The target was branched-chain amino acid aminotransferase.

Target sequence: MNEDSPHIAHLDGRPATTDDLGPLAFSGHAHFTAAQIRDGRIRGLDLHLERLRSASVELFGRALPEDVVRARLRTALDEGPADMSLTATVSSTAGEFSAAEGEPTLLVRTGPPSSGPDGPLALAAVEHERFLPHIKHVGEVAKTHLLRQAVADGFDDAAFLDREGRFSEATIWNLVFWDGESVVWPEARILTGTTLGIVRRQLDALGIGQRVAPVTPDDLPALAGAAVMNSWNPGIPVHRIGSTDLPAAPRFLQTLHRAYTAEPPTAP

Starting binder: MYLSDQSDDMNEDERRGVLRYIVEEKGMPEETLRKFFKHHGVSPDPSDEELRRFAKATANQVEMAQNGEFDAQ

Co-folded model of the target and the binder:
């Protein structure tokens, strides 16, 4: 499929109107997931569905039934090209500044597919902790601000340090490291990205060593590699974080991509 | 103007073209550009390998800007 097919915006399974979109433009109490669609299928669909369910329960007190979400995703995929970027955003009818429980609504948007940059990237090390870091919420003006500051300071993006001095995640990425023997995941409060979830379970299935540990700036010189990941790409090399260079680690990157590729894609 | 990963060492016109592209297309102030060189290991009088590394870094930024509407985490 090529990109000459139209891309969509659907609210609750139907084309969104101007009246639908106006209130959503001012909604800050919302959460979402972002995925790459390839050949009409998606890796980690179960992880995306659970991300939406759990965030809706926490933010709104209820969630759309899974079969409804699947049906809305299926409609969007059937109407678009085989390869796309997709976001699914959940808001509430109760209004942002109300304690009343409203009904969840689902906005599905599609656009051109992406694989992200090839890297390698240089990341600024920036002190920041996301509010409700386990939720992919829309209230992330701080991430945009810090990204722009990092770019103005000559980096490609920013990696975050929590108040305990541990690396957690980056603006739109999970961080992952290589110690020379095992894949190392940062021990900190993070959004557990769906790509991170895919790679973790596939590393287990492949019998490849991995561990969770705190990673601080003082730890970086002893590491054998670093990468970032998100739904664009399971492993983009990072050659520098703050003032510390990280070595090229082609086998580490190959391992991340092998794990991701082992995940079978599914249709909603 | 873009560098080719598969070409021989860049000539002086190609090097100037890369720097001009970065200043003009990225809107990068000279101080930011100097820090960008530093963070990507590019000396003030860079080798051709250093410039190829820098060109790849600028291409990464262009790709990220073109996809900047999605938080893909």
């Amino acid at each position: 499929m090529n990109e000459d097919s139209p891309h969509i915006a659907h609210l609750d399974g139907r084309p969104a109107t101007t009246d639908d979109l106006g209130p959503l433009a001012f909604s800050g109490h919302a959460h979402f997931t972002a995925a790459q669609i390839r050949d009409g299928r998606i890796r980690g669909l179960d992880l995306h569905l659970e991300r939406l369910r759990s965030a809706s329960v926490e933010l709104f007190g209820r969630a759309l039934p899974e079969d409804v979400v699947r049906a809305r995703l299926r409609t969007a995929l059937d109407e678009g090209p085989a390869d796309m970027s997709l976001t699914a955003t959940v808001s509430s009818t109760a209004g942002e500044f109300s304690a009343a429980e409203g009904e969840p609504t689902l906005l599905v948007r599609t656009g051109p597919p992406s694989s992200g940059p090839d890297g390698p990237l240089a990341l600024a090390a920036v002190e920041h902790e996301r509010f409700l870091p386990h939720i992919k919420h829309v209230g992330e003006v701080a991430k945009t601000h810090l990204l722009r500051q990092a770019v103005a300071d000559g980096f490609d993006d920013a990696a975050f340090l929590d108040r305990e001095g541990r690396f957690s995640e980056a603006t739109i990425w999970n961080l992952v490291f290589w110690d020379g023997e095992s894949v190392v995941w940062p021990e900190a409060r993070i959004l557990t990205g769906t790509t991170l979830g895919i790679v973790r379970r596939q590393l287990d299935a492949l019998g490849i060593g991995q561990r969770v540990a705190p990673v601080t700036p003082d730890d970086l010189p002893a590491l054998a590699g670093a990468a970032v990941m998100n739904s664009w790409n399971p492993g983009i090399p990072v050659h520098r974080i703050g003032s510390t260079d990280l070595p090229a680690a082609p086998r580490f990157l190959q391992t991340l991509h092998r794990a991701y590729t082992a995940e079978p894609p599914t249709a909603p | 103007m873009y560098l080719s990963d598969q070409s021989d060492d860049m000539n002086e016109d190609e090097r100037r073209g890369v720097l001009r592209y970065i200043v003009e297309e990225k809107g990068m102030p000279e101080e930011t550009l100097r820090k960008f060189f530093k963070h990507h290991g590019v000396s003030p009088d860079p080798s051709d390998e250093e410039l190829r590394r820098f060109a790849k870094a600028t291409a990464n930024q262009v790709e990220m800007a073109q996809n900047g509407e999605f938080d893909a985490q």

None of these binders was made or assayed, so every structure and effect on binding is a prediction.

## Design 1: N60Q

N60Q lengthened an amide in binder helix 4 that had rested against target P117, G119 and L121 and hydrogen-bonded to the backbone of G119 and P120. The edit was predicted to be harmful relative to the start. No reliable bound structure emerged, but the extra methylene may have carried the amide past its partners in this setting.

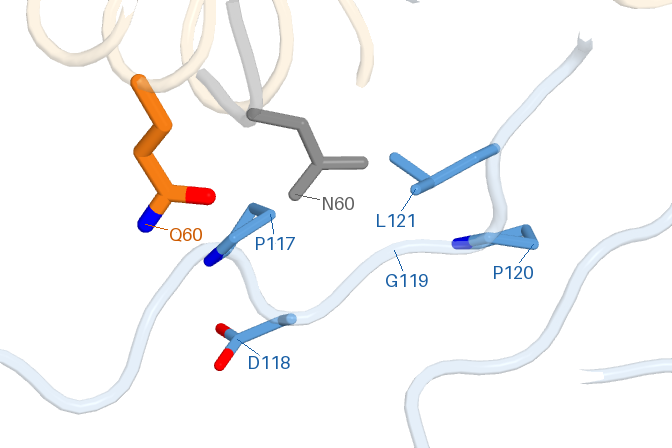
N60Q is shown with the old side chain in gray, the new in orange, and target P117 through L121 in blue. The close-ups each come from a single predicted structure, whose polar contacts are dashed; the text counts only contacts that most of the models share.

## Design 2: H40F

H40F replaced a helix 3 histidine that touched target A122 and hydrogen-bonded to D156 and H239. This variant was expected to be a weaker binder than the start. Its placement was uncertain, though a phenyl ring cannot supply either hydrogen bond, which plausibly explains the loss.

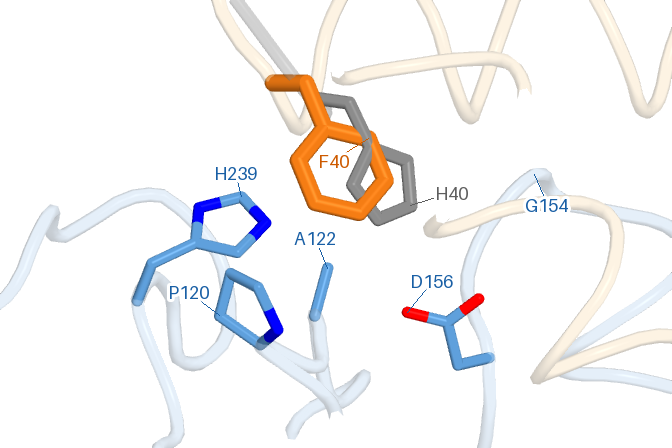
H40F is overlaid on the earlier pose, near target A122, D156 and H239.

## Design 3: H39Y

H39Y enlarged the neighbouring histidine, which lay against target G154 and F155 and hydrogen-bonded to the D153 backbone. The prediction was harmful, so the start remained the running best. The new contacts could not be assigned, but tyrosine may be too long to fit so close to the target's main chain.

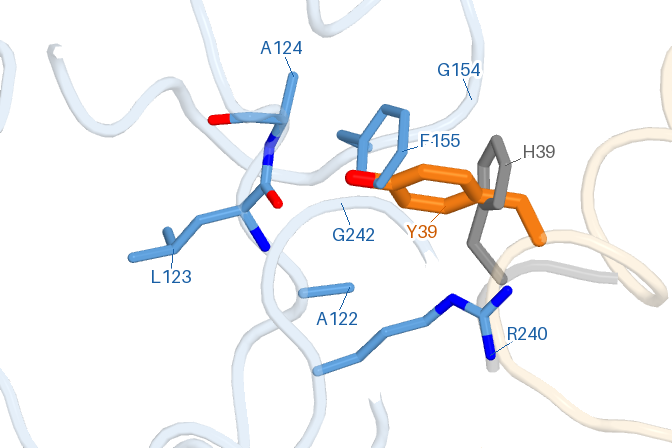
H39Y is superimposed on the earlier pose, beside target G154, F155 and R240.

## Design 4: A57E, E63L, D71P

In helix 4, A57E changed a residue that only grazed target D156, and E63L one that lay against target G116 and P117. In the binder's C-terminal tail, D71P replaced an aspartate that touched target F32 and I172 and formed salt bridges with K136 and K143. The combination was expected to be a much weaker binder, and it gave no dependable pose. Proline lacks the charge to pair with the lysines and restricts the backbone, making it a reasonable suspect, although its effect was not isolated.

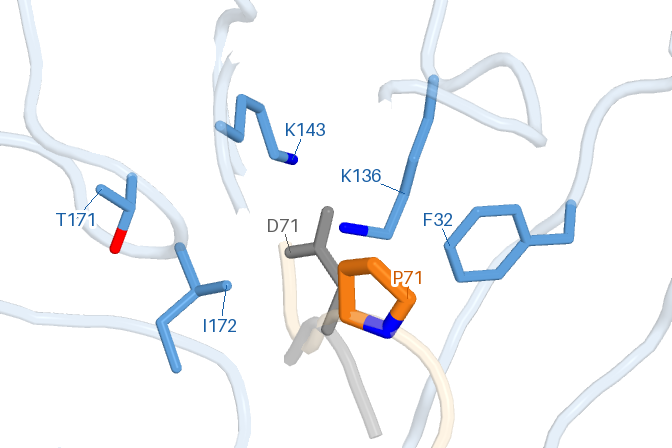
D71P is shown with target F32, K136, K143 and I172.

## Design 5: H39N

H39N put a small amide where histidine had met target D153, G154 and F155. It was predicted to be helpful, and this design became the running best. Binder N39 kept those contacts and added a hydrogen bond to the target's G154 backbone. Elsewhere, binder M64 reached target W173, and binder E69 paired with target R109. A compact polar group probably suits this stretch of backbone better than either ring did.

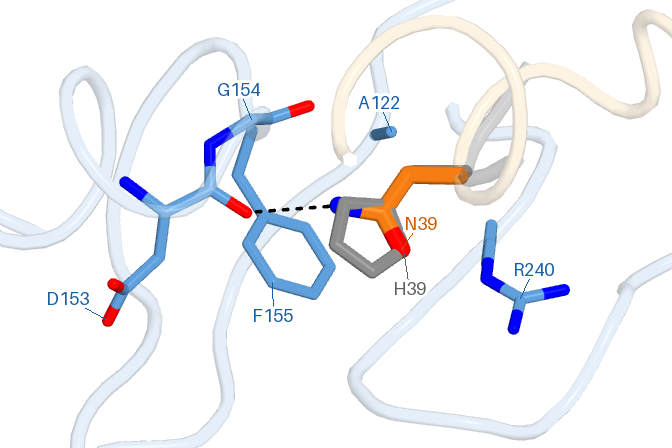
H39N appears beside target D153, G154 and F155.

## Design 6: K38W, E63L, A72Y

K38W replaced a helix 3 lysine that brushed target R240, and E63L again altered the contact with target G116 and P117. A72Y enlarged a tail alanine that sat against target N230 and W232 while its backbone bonded to S231. Together they were predicted to be very harmful compared with design 5. No trustworthy pose was available, so crowding by the tyrosine is only one possible cause.

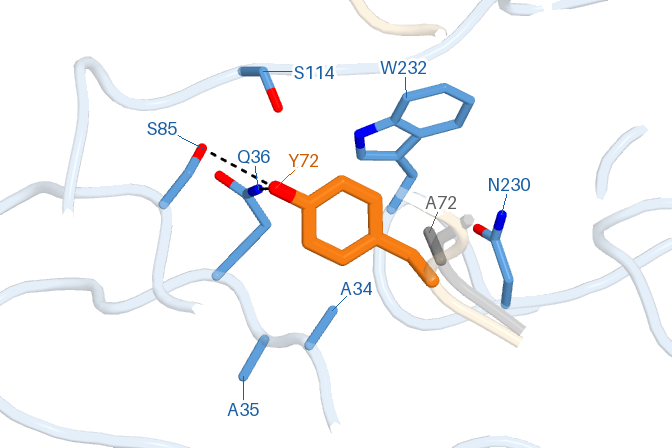
A72Y is drawn among target A34, S85, N230 and W232.

## Design 7: D71L, A72G, Q73Y

D71L, A72G and Q73Y rewrote the end of the tail. Binder D71 had paired with the two target lysines, and A72 had nestled against target N230 and W232. Binder Q73 had hydrogen-bonded to target R51, E169 and I172 and touched W173 and L191. The result was expected to be a weaker binder than the running best.

L71 lost both salt bridges, and G72 kept only its backbone bonds to target S231. Y73 reached more target residues, including R130, but lost the backbone bond to I172. The added contacts apparently did not repay these losses.

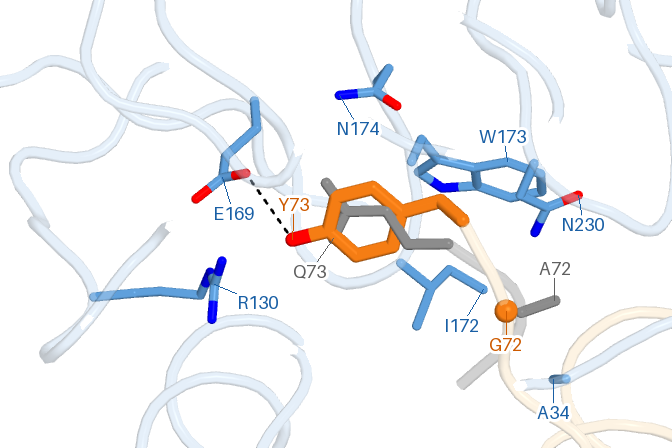
Q73Y and A72G are shown with target R130, E169, I172 and N230.

## Design 8: H40Q, E63Y, Q73L

H40Q changed the partner of target D156 and H239, E63Y the residue against target G116 and P117, and Q73L the amide bonded to target E169. This set was predicted to be harmful.

Binder Q40 kept both hydrogen bonds, and Y63 gained bonds to the backbone of target S115 and G116. However, L73 lost its bonds to target E169 and I172, binder T32 left target A152, and binder N39 lost its bond to target G154. The cost may have been spread over several sites.

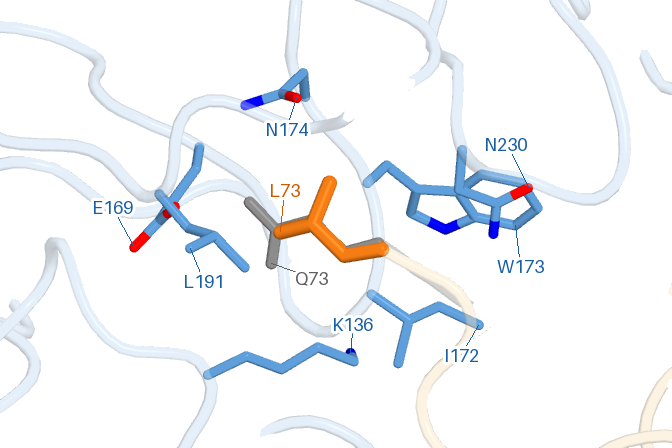
Q73L is pictured near target E169, I172, W173 and L191.

## Design 9: K35R, N39Y, A72Y

K35R swapped the helix 3 lysine paired with target D153, N39Y removed the amide bonded to the target backbone at D153 and G154, and A72Y replaced the methyl against target N230 and W232. A much weaker binder was expected, leaving design 5 as the running best. The binding geometry was unresolved. Both tyrosines had appeared in earlier unfavourable designs, consistent with limited room at these positions.

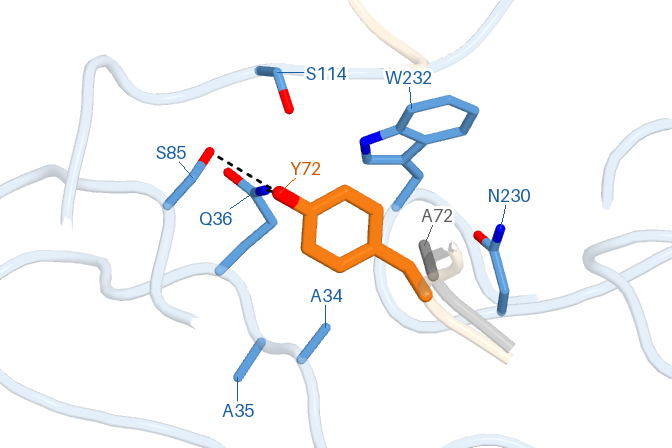
A72Y is shown alongside target S114, N230 and W232.

## Design 10: S7I, F36R, N60Q

S7I changed a helix 1 residue with no lasting target contact, and F36R replaced a helix 3 ring resting on target G154. N60Q again lengthened the amide facing the target's P117 to L121 loop. This design was expected to be a much stronger binder and became the running best, adding all three edits to H39N.

Binder R36 still touched target G154 and gained a salt bridge with D156. Binder Q60 stayed against target P117 and now bonded to the D118 backbone, while binder Q61 gained contact with target V151. Since N60Q alone had been unfavourable in the starting design, the new charge pair is an attractive explanation, but no variant tested it separately.

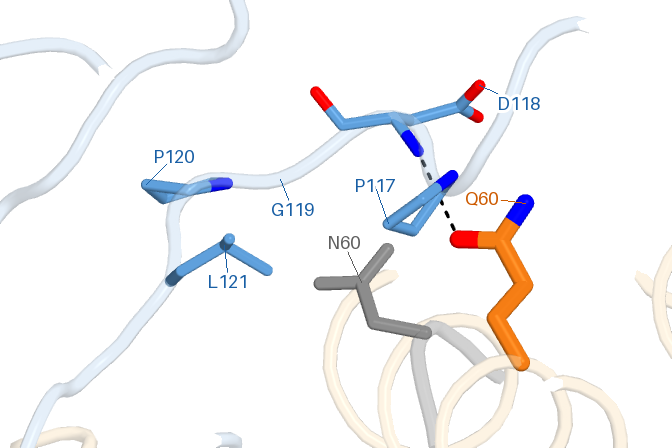
N60Q is drawn against target P117, D118, G119, P120 and L121.

## Design 11: H40L, M64Y, Q73V

H40L removed the histidine bonded to target D156 and H239, and M64Y replaced a helix 4 methionine touching target P117 and W232. Q73V shortened the residue bonded to target R51, E169, I172 and now L191. Against design 10, the edits were predicted to be very harmful.

L40 hardly reached the target, and V73 lost the hydrogen bonds to target E169, I172 and L191. Y64 kept the methionine's contacts and added target G116. Stripping polar groups from two anchoring sites probably mattered most.

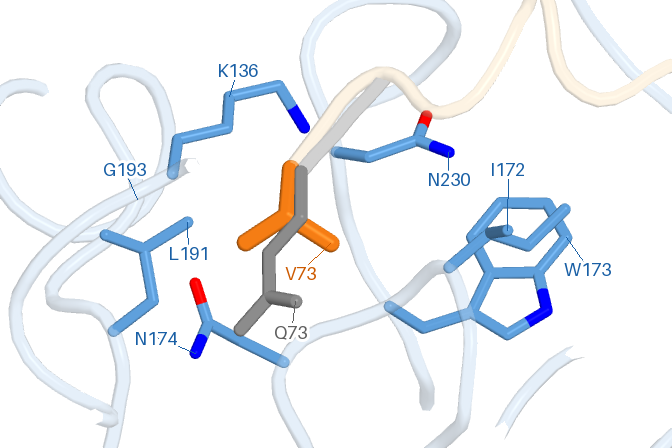
Q73V appears with target K136, I172, W173 and L191.

## Design 12: Q61L, Q66E, F70P

Q61L replaced a helix 4 glutamine that touched target V151 and bonded to the D156 backbone. Q66E altered a position without a steady target partner, and F70P changed a tail residue lying on target T87. The trio was predicted to be helpful and was carried forward as the running best.

Binder L61 still touched target V151 and D156, without the hydrogen bond. P70 stayed on target T87, and E66 remained unengaged. These contacts do not explain the gain, though leucine may favour the helix and proline may preorganize the tail.

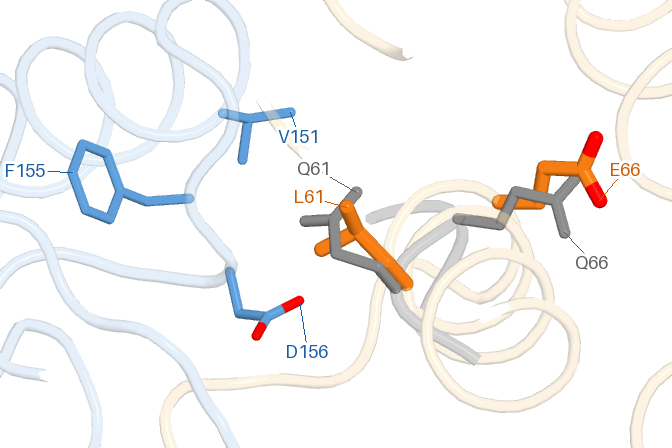
Q61L and Q66E are shown with target V151, F155 and D156.

## Design 13: N39D

N39D exchanged the amide bonded to the backbone of target D153 and G154 for an acid of similar size. The variant was expected to be a weaker binder than design 12. D39 still touched target G154 and F155 but lost both of those hydrogen bonds. Backbone carbonyls need a donor, which aspartate's side chain lacks, so small size alone seems insufficient here.

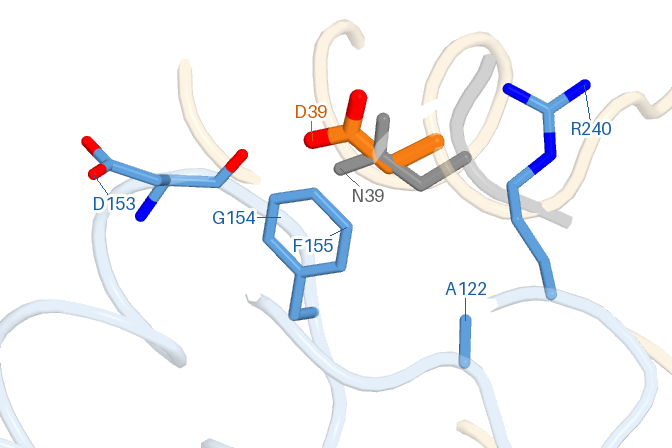
N39D is pictured beside target D153, G154, F155 and R240.

## Design 14: M1V, T32F, Q73Y

M1V changed the binder's first residue, which only skimmed the target's own M1. T32F replaced a helix 3 threonine bonded to the backbone of target A152, and Q73Y replaced the glutamine held by target R51, E169, I172 and L191. The combination was predicted to be very harmful.

The binder shifted on the target. Its Y73 gave up the glutamine's hydrogen bonds and instead met target F32, I172 and K136. Binder F32 touched target V151 and A152 without a hydrogen bond, and binder N39 lost target G154. The two added rings may have disturbed the overall fit.

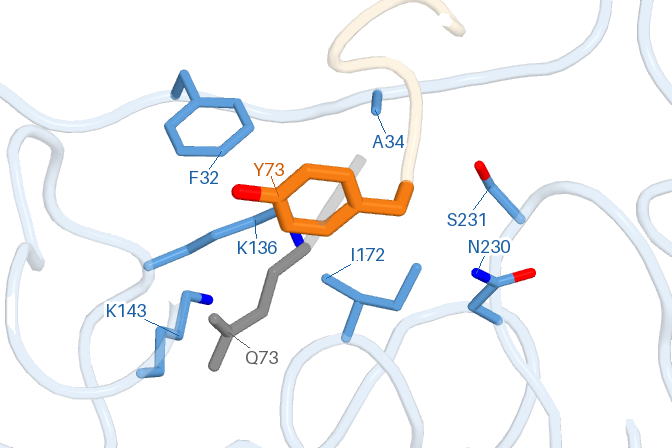
Q73Y is shown near target F32, K136 and I172, with the old binder overlaid on the new pose.

## What the predictions favor

Design 12 was the best overall and was expected to be a much stronger binder than the start. It carried S7I, F36R, H39N, N60Q, Q61L, Q66E and F70P.

Final binder: MYLSDQIDDMNEDERRGVLRYIVEEKGMPEETLRKRFKNHGVSPDPSDEELRRFAKATAQLVEMAENGEPDAQ

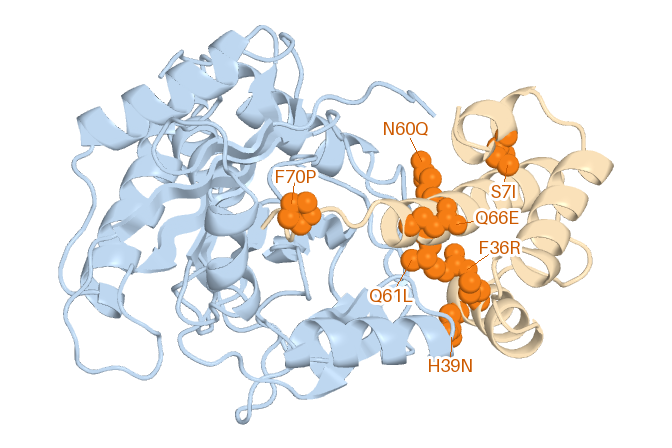
The final complex shows the target in pale blue and the binder in pale orange, with side chains that differ from the start as orange spheres.

Along binder helix 3, the predictions favor polar groups matched to the target's A152 to D156 segment. The clearest evidence, from single edits, supports a small hydrogen-bond donor at 39 and histidine over phenylalanine at 40. Grouped edits also support threonine at 32 and an arginine at 36 that pairs with target D156. On helix 4, Q60, L61 and M64 cover target P117, V151 and W232, although Q60 was favoured only alongside other edits.

In the tail, the preferred pattern is an acid at 71 for target K136 and K143, a small alanine at 72 against target N230 to W232, and glutamine at 73 bonding to target E169, I172 and L191. These preferences also rest on grouped edits. The changes to avoid are tyrosine or an acid at 39, nonpolar residues at 40, loss of the charge at 71, bulk at 72, and aliphatic or aromatic replacements at 73.